# Recognition of a VapC ribonuclease by a nanobody

A lone tyrosine is the only aromatic residue in the site this nanobody covers on the ribonuclease VapC from Clostridia. It belongs to a mostly helical surface that mixes leucines with glutamates and lysines. All structures and binding outcomes described here come from computation, and none is an experimental measurement.

Target sequence: MKKYVFDSYALLVYLQNEQGADLVEAMIEEAQNETAQILISAVNLGEVAYIIERAAGTKKLNEAMALLETLPIEVVNVNKEFALKAAKYKAKNPIAYADCFTLALGVQTGSQIVTGDPEFHKAADQASIIWLPEKIKAN

Starting nanobody: QVQLQESGGGLVQAGGSLRLSCAASGSTSNLHMMGWYRQAPGKQRELVAVINSLISYYADSVKGRFTISRDNAKNTVYLQMDSLRPEDTAVYYCNALKSLVTGEEYWGQGTQVTVSS

Predicted structure:
């Protein structure tokens, strides 16, 4: 069974139908068919939440969270042990602390990390990464 | 440019059924989510049901009574409304999105559903 860890980038690509959304959708479909497992840390879900609320308001956030509840994406809660594992990655890697939760989760579960955030190049030798297309800047 | 045309509204007695249809036309190739909202007099528009290739979602107030479905060949979404209650009385609006949450939204003009006691 394939195992994926989504960061906030991957989930937003799907929710906002950005470049790479078809790849993320295919992974979600695999999980719906029980041929894959998808995880996201609660910290990275929180990033998705504040980005949606900032961009589209509380009503749209509540709708988005309700929609996500119907998808086979498992949210991994953060306890002290998990936070301290992420902190060790933060101390050793020049990447955002939130990304360290994705990294720690991916390594601990033997999962492929799904992201398009170029920051993950700094830790690419520590984890298996499936790269989403780089976003084309729209103004 | 996407245009949405609702049909199927009307007057029905409590306990009865109606089937709403919404046909999408124009630049429909990038529509990711379609669904239904409703607005009762004096209330804010509320989400009723949405559907795409992965998701069928229902508000708690209609779960088990309403069924959303989609005919991709016709770019049409349906709302089967069973066991109707007076509280379901509202204007029902078709909605289409090019994303699941944010981005460009398209709305129909609405169809009245009235459920009498």
């Amino acid at each position: 069974m394939k195992k994926y860890v989504f960061d906030s980038y991957a989930l937003l690509v799907y929710l906002q139908n950005e470049q790479g959304a078809d790849l993320v959708e295919a992974m979600i479909e695999e999980a719906q068919n029980e041929t894959a497992q998808i995880l996201i840390s609660a910290v990275n879900l929180g990033e998705v939440a504040y980005i949606i609320e900032r961009a589209a308001g509380t009503k749209k956030l509540n709708e988005a969270m309700a929609l996500l509840e119907t998808l086979p994406i498992e949210v991994v809660n953060v306890n002290k042990e998990f936070a301290l594992k992420a902190a060790k990655y933060k101390a050793k890697n020049p990447i955002a602390y939130a990304d360290c939760f994705t990294l720690a989760l991916g390594v601990q579960t033997g999962s492929q990390i799904v992201t398009g955030d170029p920051e993950f190049h700094k830790a690419a030798d520590q984890a298996s990464i499936i790269w989403l297309p780089e976003k084309i800047k729209a103004n | 440019q996407v245009q949405l045309q609702e049909s199927g509204g009307g007057l029905v007695q409590a306990g009865g059924s109606l089937r709403l249809s919404c046909a999408a036309s124009g630049s429909t190739s990038n529509l990711h989510m379609m669904g239904w909202y409703r607005q009762a007099p004096g209330k804010q528009r509320e989400l009723v049901a949405v559907i795409n290739s992965l998701i069928s979602y229902y508000a708690d107030s209609v779960k088990g009574r309403f069924t959303i479905s989609r005919d991709n060949a016709k770019n049409t979404v349906y709302l089967q409304m069973d066991s109707l209650r007076p509280e379901d009385t509202a204007v029902y609006y078709c909605n289409a999105l090019k994303s699941l949450v944010t981005g460009e939204e398209y709305w129909g003009q609405g169809t009245q559903v009235t459920v009498s006691s």

Residues are numbered sequentially along each chain, without an antibody numbering scheme. The tyrosine is target Y14. In the starting model, the binder's CDR3 lies along target Y14 to N17, while CDR2 reaches from E25 and Q32 across to L67 and L71. The binder's framework meets target K59 and E63.

Every substitution is in the binder. Each design is compared with its parent, the best design up to that point.

## Nonpolar contacts in CDR2 and CDR3

S56I, in CDR2, ranks far better than the starting design. The serine has no lasting contact with the target, and the isoleucine only grazes target T70, although binder V50 now rests against target L67. The larger, branched side chain may help settle the loop, but these contacts do not explain so large a gain. S56I is carried forward.

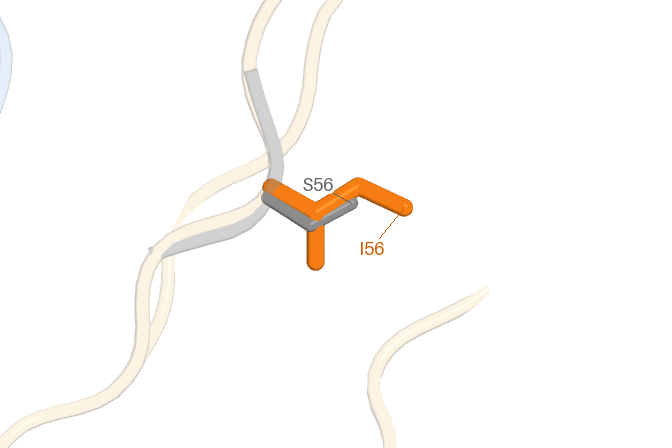
S56I, with no target residue near enough to draw; close-ups show the old side chain in gray, the new one in orange and target residues in blue. These views use one predicted model apiece and draw its polar contacts as dashes; some don't hold up in repeat predictions, and the text doesn't count them.

L100I, in CDR3, outperforms the new parent in silico. The leucine lies against target L15 and forms a main-chain hydrogen bond with it. Isoleucine keeps both interactions and also touches Y14, while binder V101 gains its own backbone bond to L15. Branching close to the backbone may favor a loop shape suited to this pairing. The parent now carries S56I/L100I.

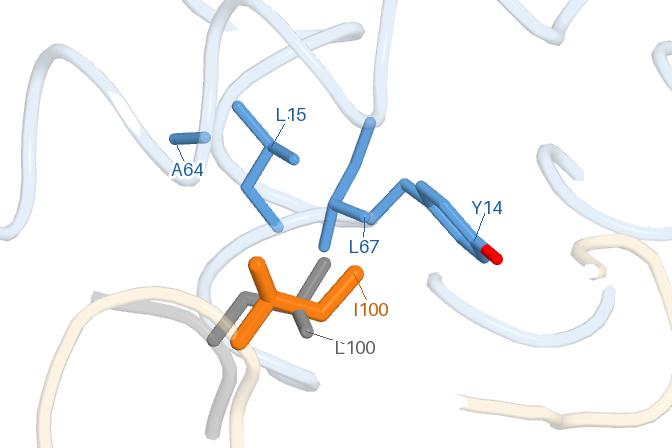
L100I beside target Y14, L15, A64 and L67.

I100T ranks worse and is dropped. Threonine preserves the contacts with target Y14 and L15, and binder V101 gains contacts with target K60 and A64. However, binder H32 loses its hydrogen bond to the Y14 backbone, and binder M33 and V50 leave target L67. Since threonine is also branched, shape alone seems insufficient: a smaller side chain with a hydroxyl probably suits these nonpolar surroundings less well.

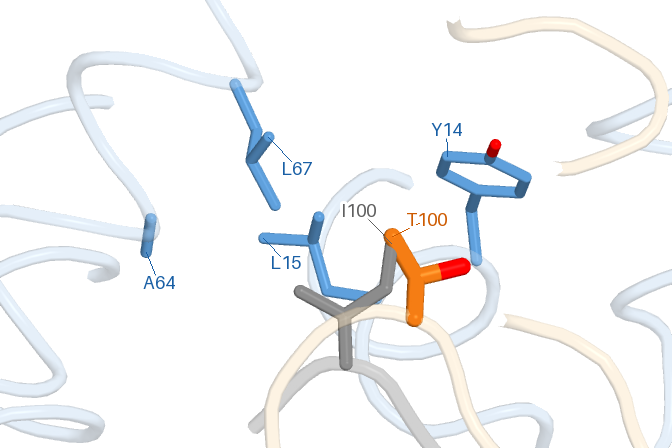
I100T with target Y14, L15, A64 and L67.

S53T/I55N/I100L is expected to reduce affinity sharply. T53 retains the hydrogen bond to target E25. N55 stays against target L67 and L71 and adds a hydrogen bond to T70, while L100 trades Y14 for K60 and A64. Binder V50 and Y57 lose L67, and binder K98 loses its bond to target N17. Placing a polar amide against leucines is a plausible cost, but no design tests I55N alone. The parent stands.

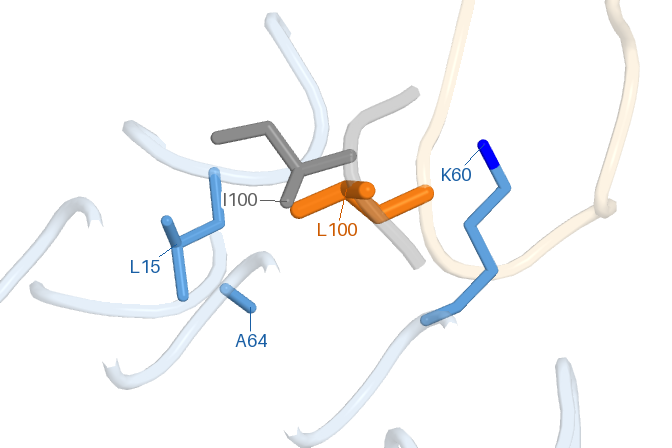
I100L near target L15, K60 and A64, with the old binder laid onto the new pose.

## The acidic patch and the Q16 edge

H32K, in CDR1, ranks about level with the parent. The histidine touches target Y14 and N17 and hydrogen-bonds to the Y14 backbone. Lysine keeps N17 but exchanges Y14 for salt bridges with D22 and E25. Binder L54 and V101 gain contacts, whereas M33 and V50 lose target L67 and binder N52 loses its bond to Y14. Gains and losses appear to cancel, and H32 stays.

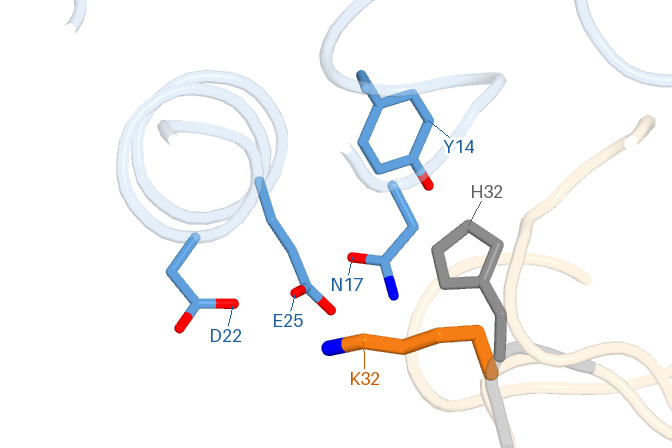
H32K among target Y14, N17, D22 and E25.

With S53K, predicted affinity is essentially unchanged. The CDR2 serine's hydrogen bond to target E25 gives way to salt bridges with E25 and E29. Binder L54 gains packing against target Q32, and binder H32 loses its bond to the Y14 backbone. Surface salt bridges often yield little because the charges must give up favorable contact with water, which may be the case here. The parent is retained.

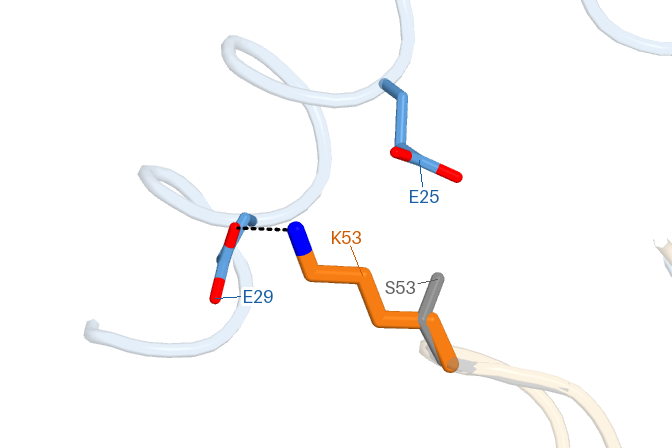
S53K with target E25 and E29.

S99Y, in CDR3, underperforms by a wide margin in silico. Serine rests against target Q16, and tyrosine extends that contact to N17. Meanwhile binder H32 loses its hold on target Y14, and binder M33 loses L67. The ring may be too bulky for this edge of the site, disturbing the neighboring CDR1. It is not kept.

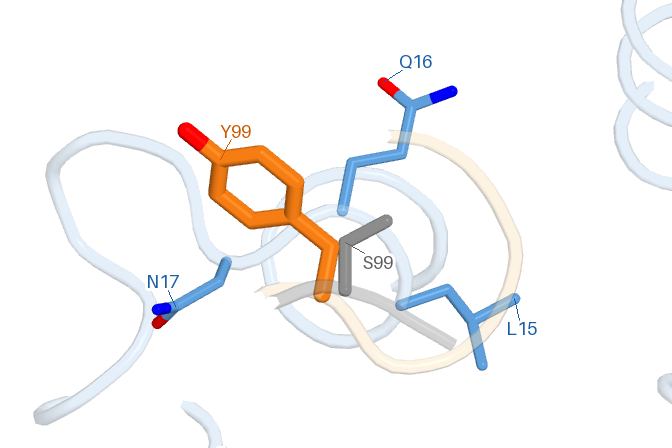
S99Y next to target L15, Q16 and N17.

## The CDR2 face and the flanks of CDR3

V50I/L54I/Y57D ranks far worse than the parent. In the parent, V50 touches target L67, and Y57 covers A66, L67 and T70. L54 lies among target Y14, E25, I28 and E29, with a backbone hydrogen bond to Q32. The variant cannot be placed reliably on the target, so its contacts are unknown. It reshapes aliphatic side chains and swaps an aromatic ring for a charge, and any of these changes could contribute. All are discarded.

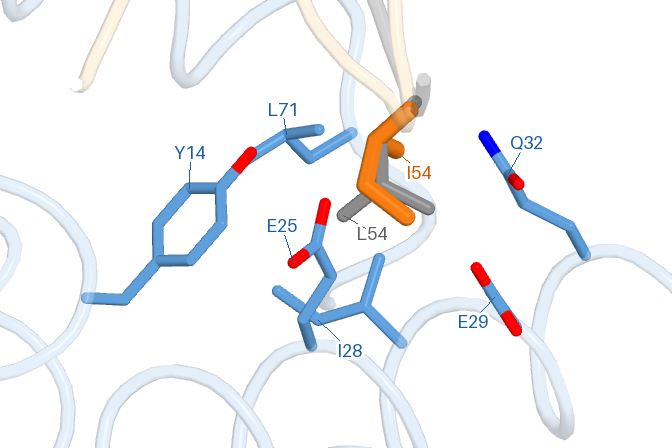
L54I with target Y14, E25, I28, E29, Q32 and L71.

S99N/I100L/E105Q performs much like the parent in silico. N99 maintains the contact with target Q16. L100 keeps L15 and again exchanges Y14 for K60 and A64. Binder E105 has a salt bridge to target K60, which neutral Q105 merely brushes. Binder K98 and V101 also lose backbone hydrogen bonds. The contacts do not explain why these losses cost so little, though the salt bridge seems dispensable in this combination. The parent is unchanged.

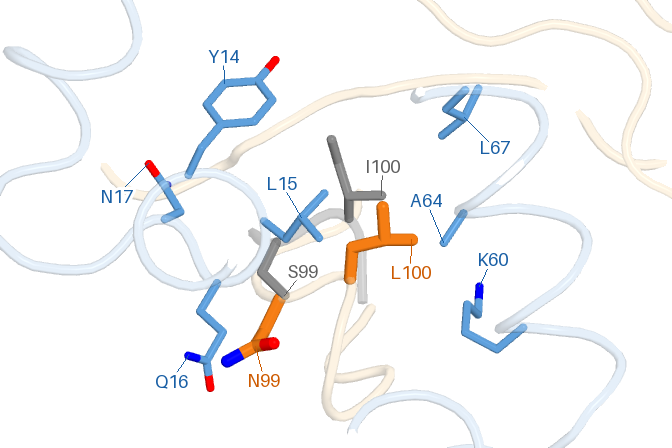
S99N and I100L with target Y14, L15, Q16, N17, K60, A64 and L67.

L54D ranks about the same as the parent. Aspartate gives up the leucine's contacts and forms no stable ones of its own, and the nanobody shifts on the target. Binder H32 moves from target Y14 and N17 to Q16, and binder M33 gains a backbone hydrogen bond to target K60. A carboxylate is a poor match for nearby E25 and E29, so the tie probably reflects an alternative pose more than a good local fit. L54 remains.

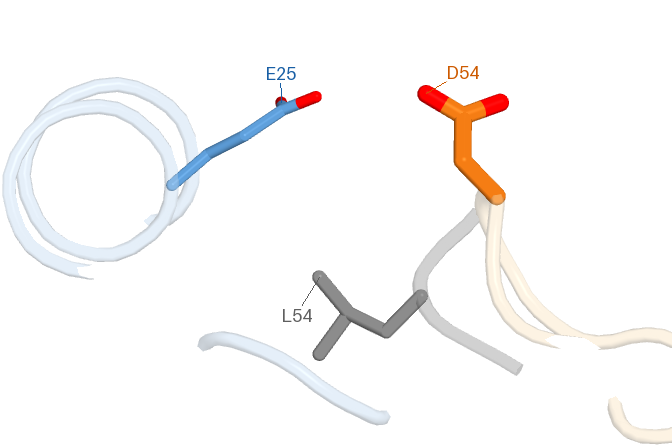
L54D near target E25, with the old binder laid onto the new pose.

K98R is expected to leave affinity about where it is. Both CDR3 residues make a backbone hydrogen bond with target N17. The substitution conserves this bond and the positive charge, so there is little to separate them, and lysine stays.

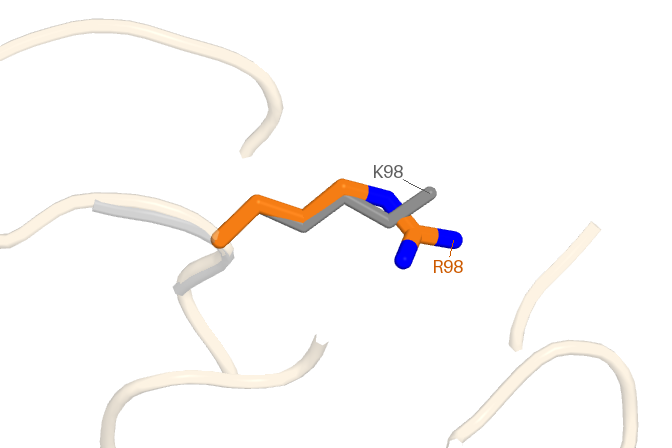
K98R, with no target residue close enough to be shown.

For N30S/S53T/L54G, the prediction is a large reduction in affinity. The parent's N30, in CDR1, only skims target N17, its S53 bonds to E25, and its L54 spans the surface around I28. No dependable pose emerges for the variant. Glycine removes the leucine side chain and makes the backbone more flexible, which makes it a likely suspect, although this design cannot separate the substitutions. None is adopted.

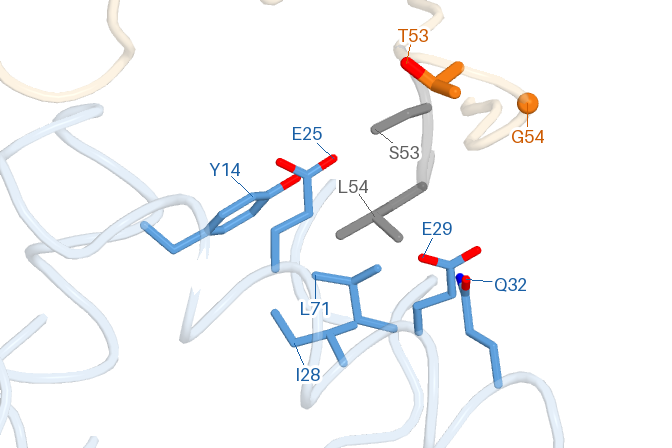
L54G and S53T with target Y14, E25, I28, E29, Q32 and L71, the variant laid onto the earlier design's pose.

## The surfaces around L67 and I28

M33L, in CDR1, ranks on a par with the parent. Methionine lies against target L67, which the shorter leucine only just reaches, while binder I100 picks up target A64. Close contact from position 33 appears to be optional. Methionine is retained.

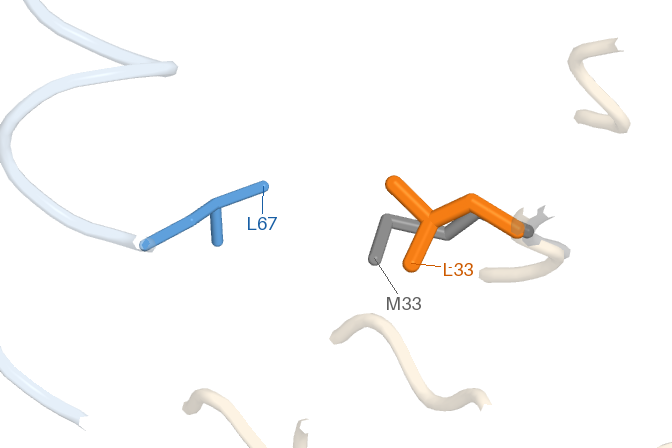
M33L beside target L67.

V50I, in CDR2, underperforms the parent in silico. Valine and isoleucine both sit against target L67, so the contacts offer no explanation. The extra carbon may crowd a space that valine already fills. V50 stays, and this result suggests that V50I contributes to the poor showing of V50I/L54I/Y57D.

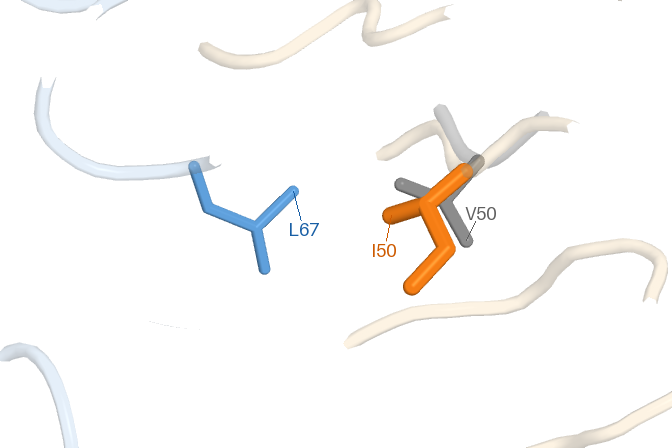
V50I beside target L67.

L54S ranks far worse and is set aside. Serine is too short to reproduce the leucine's packing against target Y14, I28 and the glutamate side chains, and the modelled complex has no trustworthy pose. The leucine therefore seems to anchor the parent's binding mode. Aspartate also gives up that packing, but comes with a shifted pose, and why serine finds no such alternative is unclear.

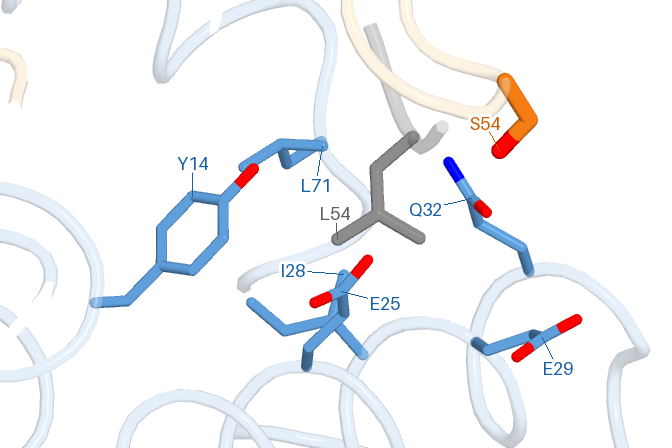
L54S with target Y14, E25, I28, E29, Q32 and L71, the variant laid onto the earlier design's pose.

## The loops around Y14 to N17

H32K/K98P/S99A makes little difference to the ranking. K32 again exchanges target Y14 for salt bridges with D22 and E25. P98 preserves the backbone bond to N17, consistent with the lysine side chain mattering little, and A99 touches both Q16 and N17. Binder N52 and S53 lose their hydrogen bonds to Y14 and E25, and binder V101 loses its packing on L15. The changes seem to balance, and the parent is kept.

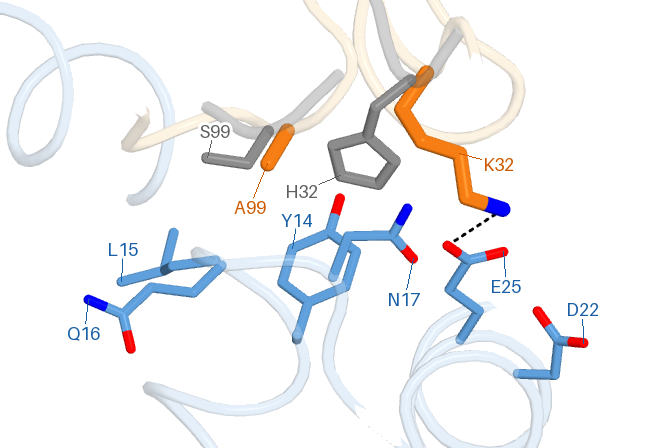
H32K and S99A with target Y14, L15, Q16, N17, D22 and E25.

N52T/S53K/S99A is expected to enhance affinity. In CDR2, N52's hydrogen bond to target Y14 becomes a faint touch from threonine, and K53 forms salt bridges with E25 and E29. A99 keeps the contact with Q16. Binder H32 leaves Y14 and hydrogen-bonds to N17, while binder M33 loses L67. Binder L54 and V101 gain packing against target Q32 and A64, respectively.

S53K alone is neutral, S99A otherwise appears only in a neutral combination, and N52T is never tested alone. The gain therefore belongs to the set, which may seat the loops better together. This design becomes the parent.

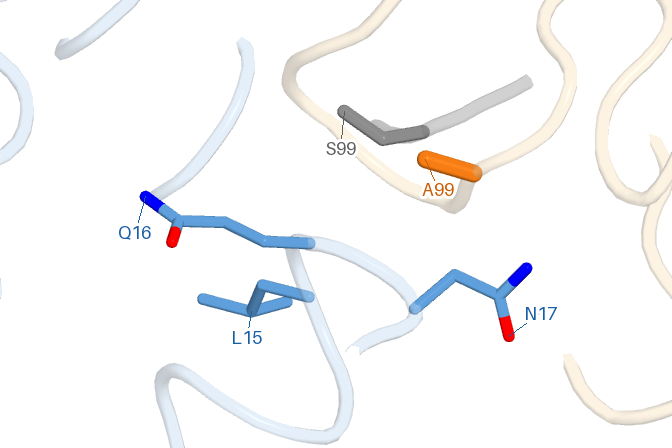
S99A next to target L15, Q16 and N17.

V101I, in CDR3, matches this parent in silico. Like valine, isoleucine pairs with the backbone of target L15 and nestles against L15, K60 and A64. It also reaches L67 and adds a backbone hydrogen bond to K60. There appears to be room for the extra carbon but little reward for it, and valine is kept.

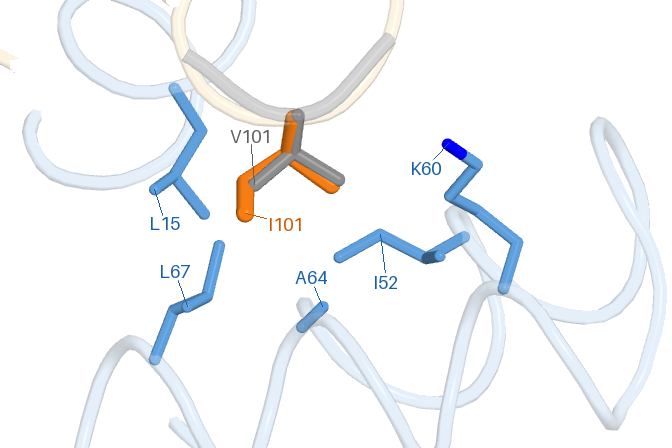
V101I among target L15, I52, K60, A64 and L67.

## The assembled interface

The best design overall is N52T/S53K/S56I/S99A/L100I. It ranks far better than the starting nanobody, and its interface is predicted with confidence.

Final nanobody: QVQLQESGGGLVQAGGSLRLSCAASGSTSNLHMMGWYRQAPGKQRELVAVITKLIIYYADSVKGRFTISRDNAKNTVYLQMDSLRPEDTAVYYCNALKAIVTGEEYWGQGTQVTVSS

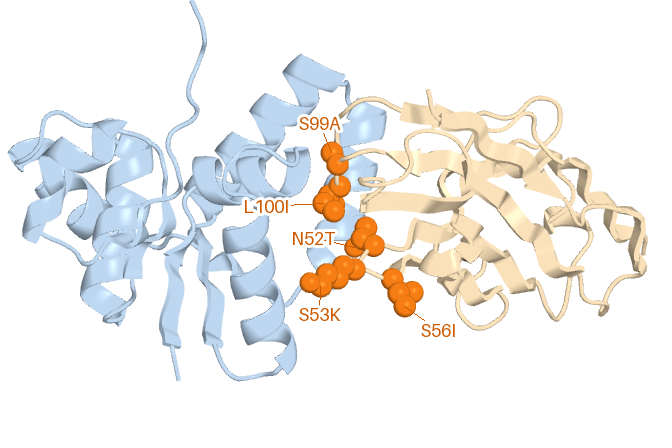
The whole final complex, with the target in pale blue, the binder in pale orange and side chains that differ from the start as orange spheres.

## What the target asks of a binder

The predictions favor closely fitted nonpolar side chains supported by backbone hydrogen bonds. At target L15, binder positions 100 and 101 provide both. Isoleucine is the preferred residue tested at 100, and valine or isoleucine serves at 101. Around target L67, the favored arrangement is binder V50, I55 and Y57, although the latter two are changed only in combinations. Isoleucine at 56 gives the largest predicted gain from a single substitution, despite little direct contact. Leucine at 54 supports the pose by covering target I28 and its neighbors.

At the polar margins, the predictions favor a small side chain at binder position 99 and lysine at 53, facing target E25 and E29, as part of the set T52/K53/A99. Positions 32, 33, 98 and 105 tolerate the replacements tried, and added salt bridges alone bring no predicted benefit. Framework Y37, R45 and L47 meet target K59 and E63 but are untested.

The predictions argue against a bulky ring at 99, threonine at 100, isoleucine at 50 and serine at 54. Glycine or isoleucine at 54, asparagine at 55 and aspartate at 57 also warrant caution, though the evidence against them comes only from combined substitutions.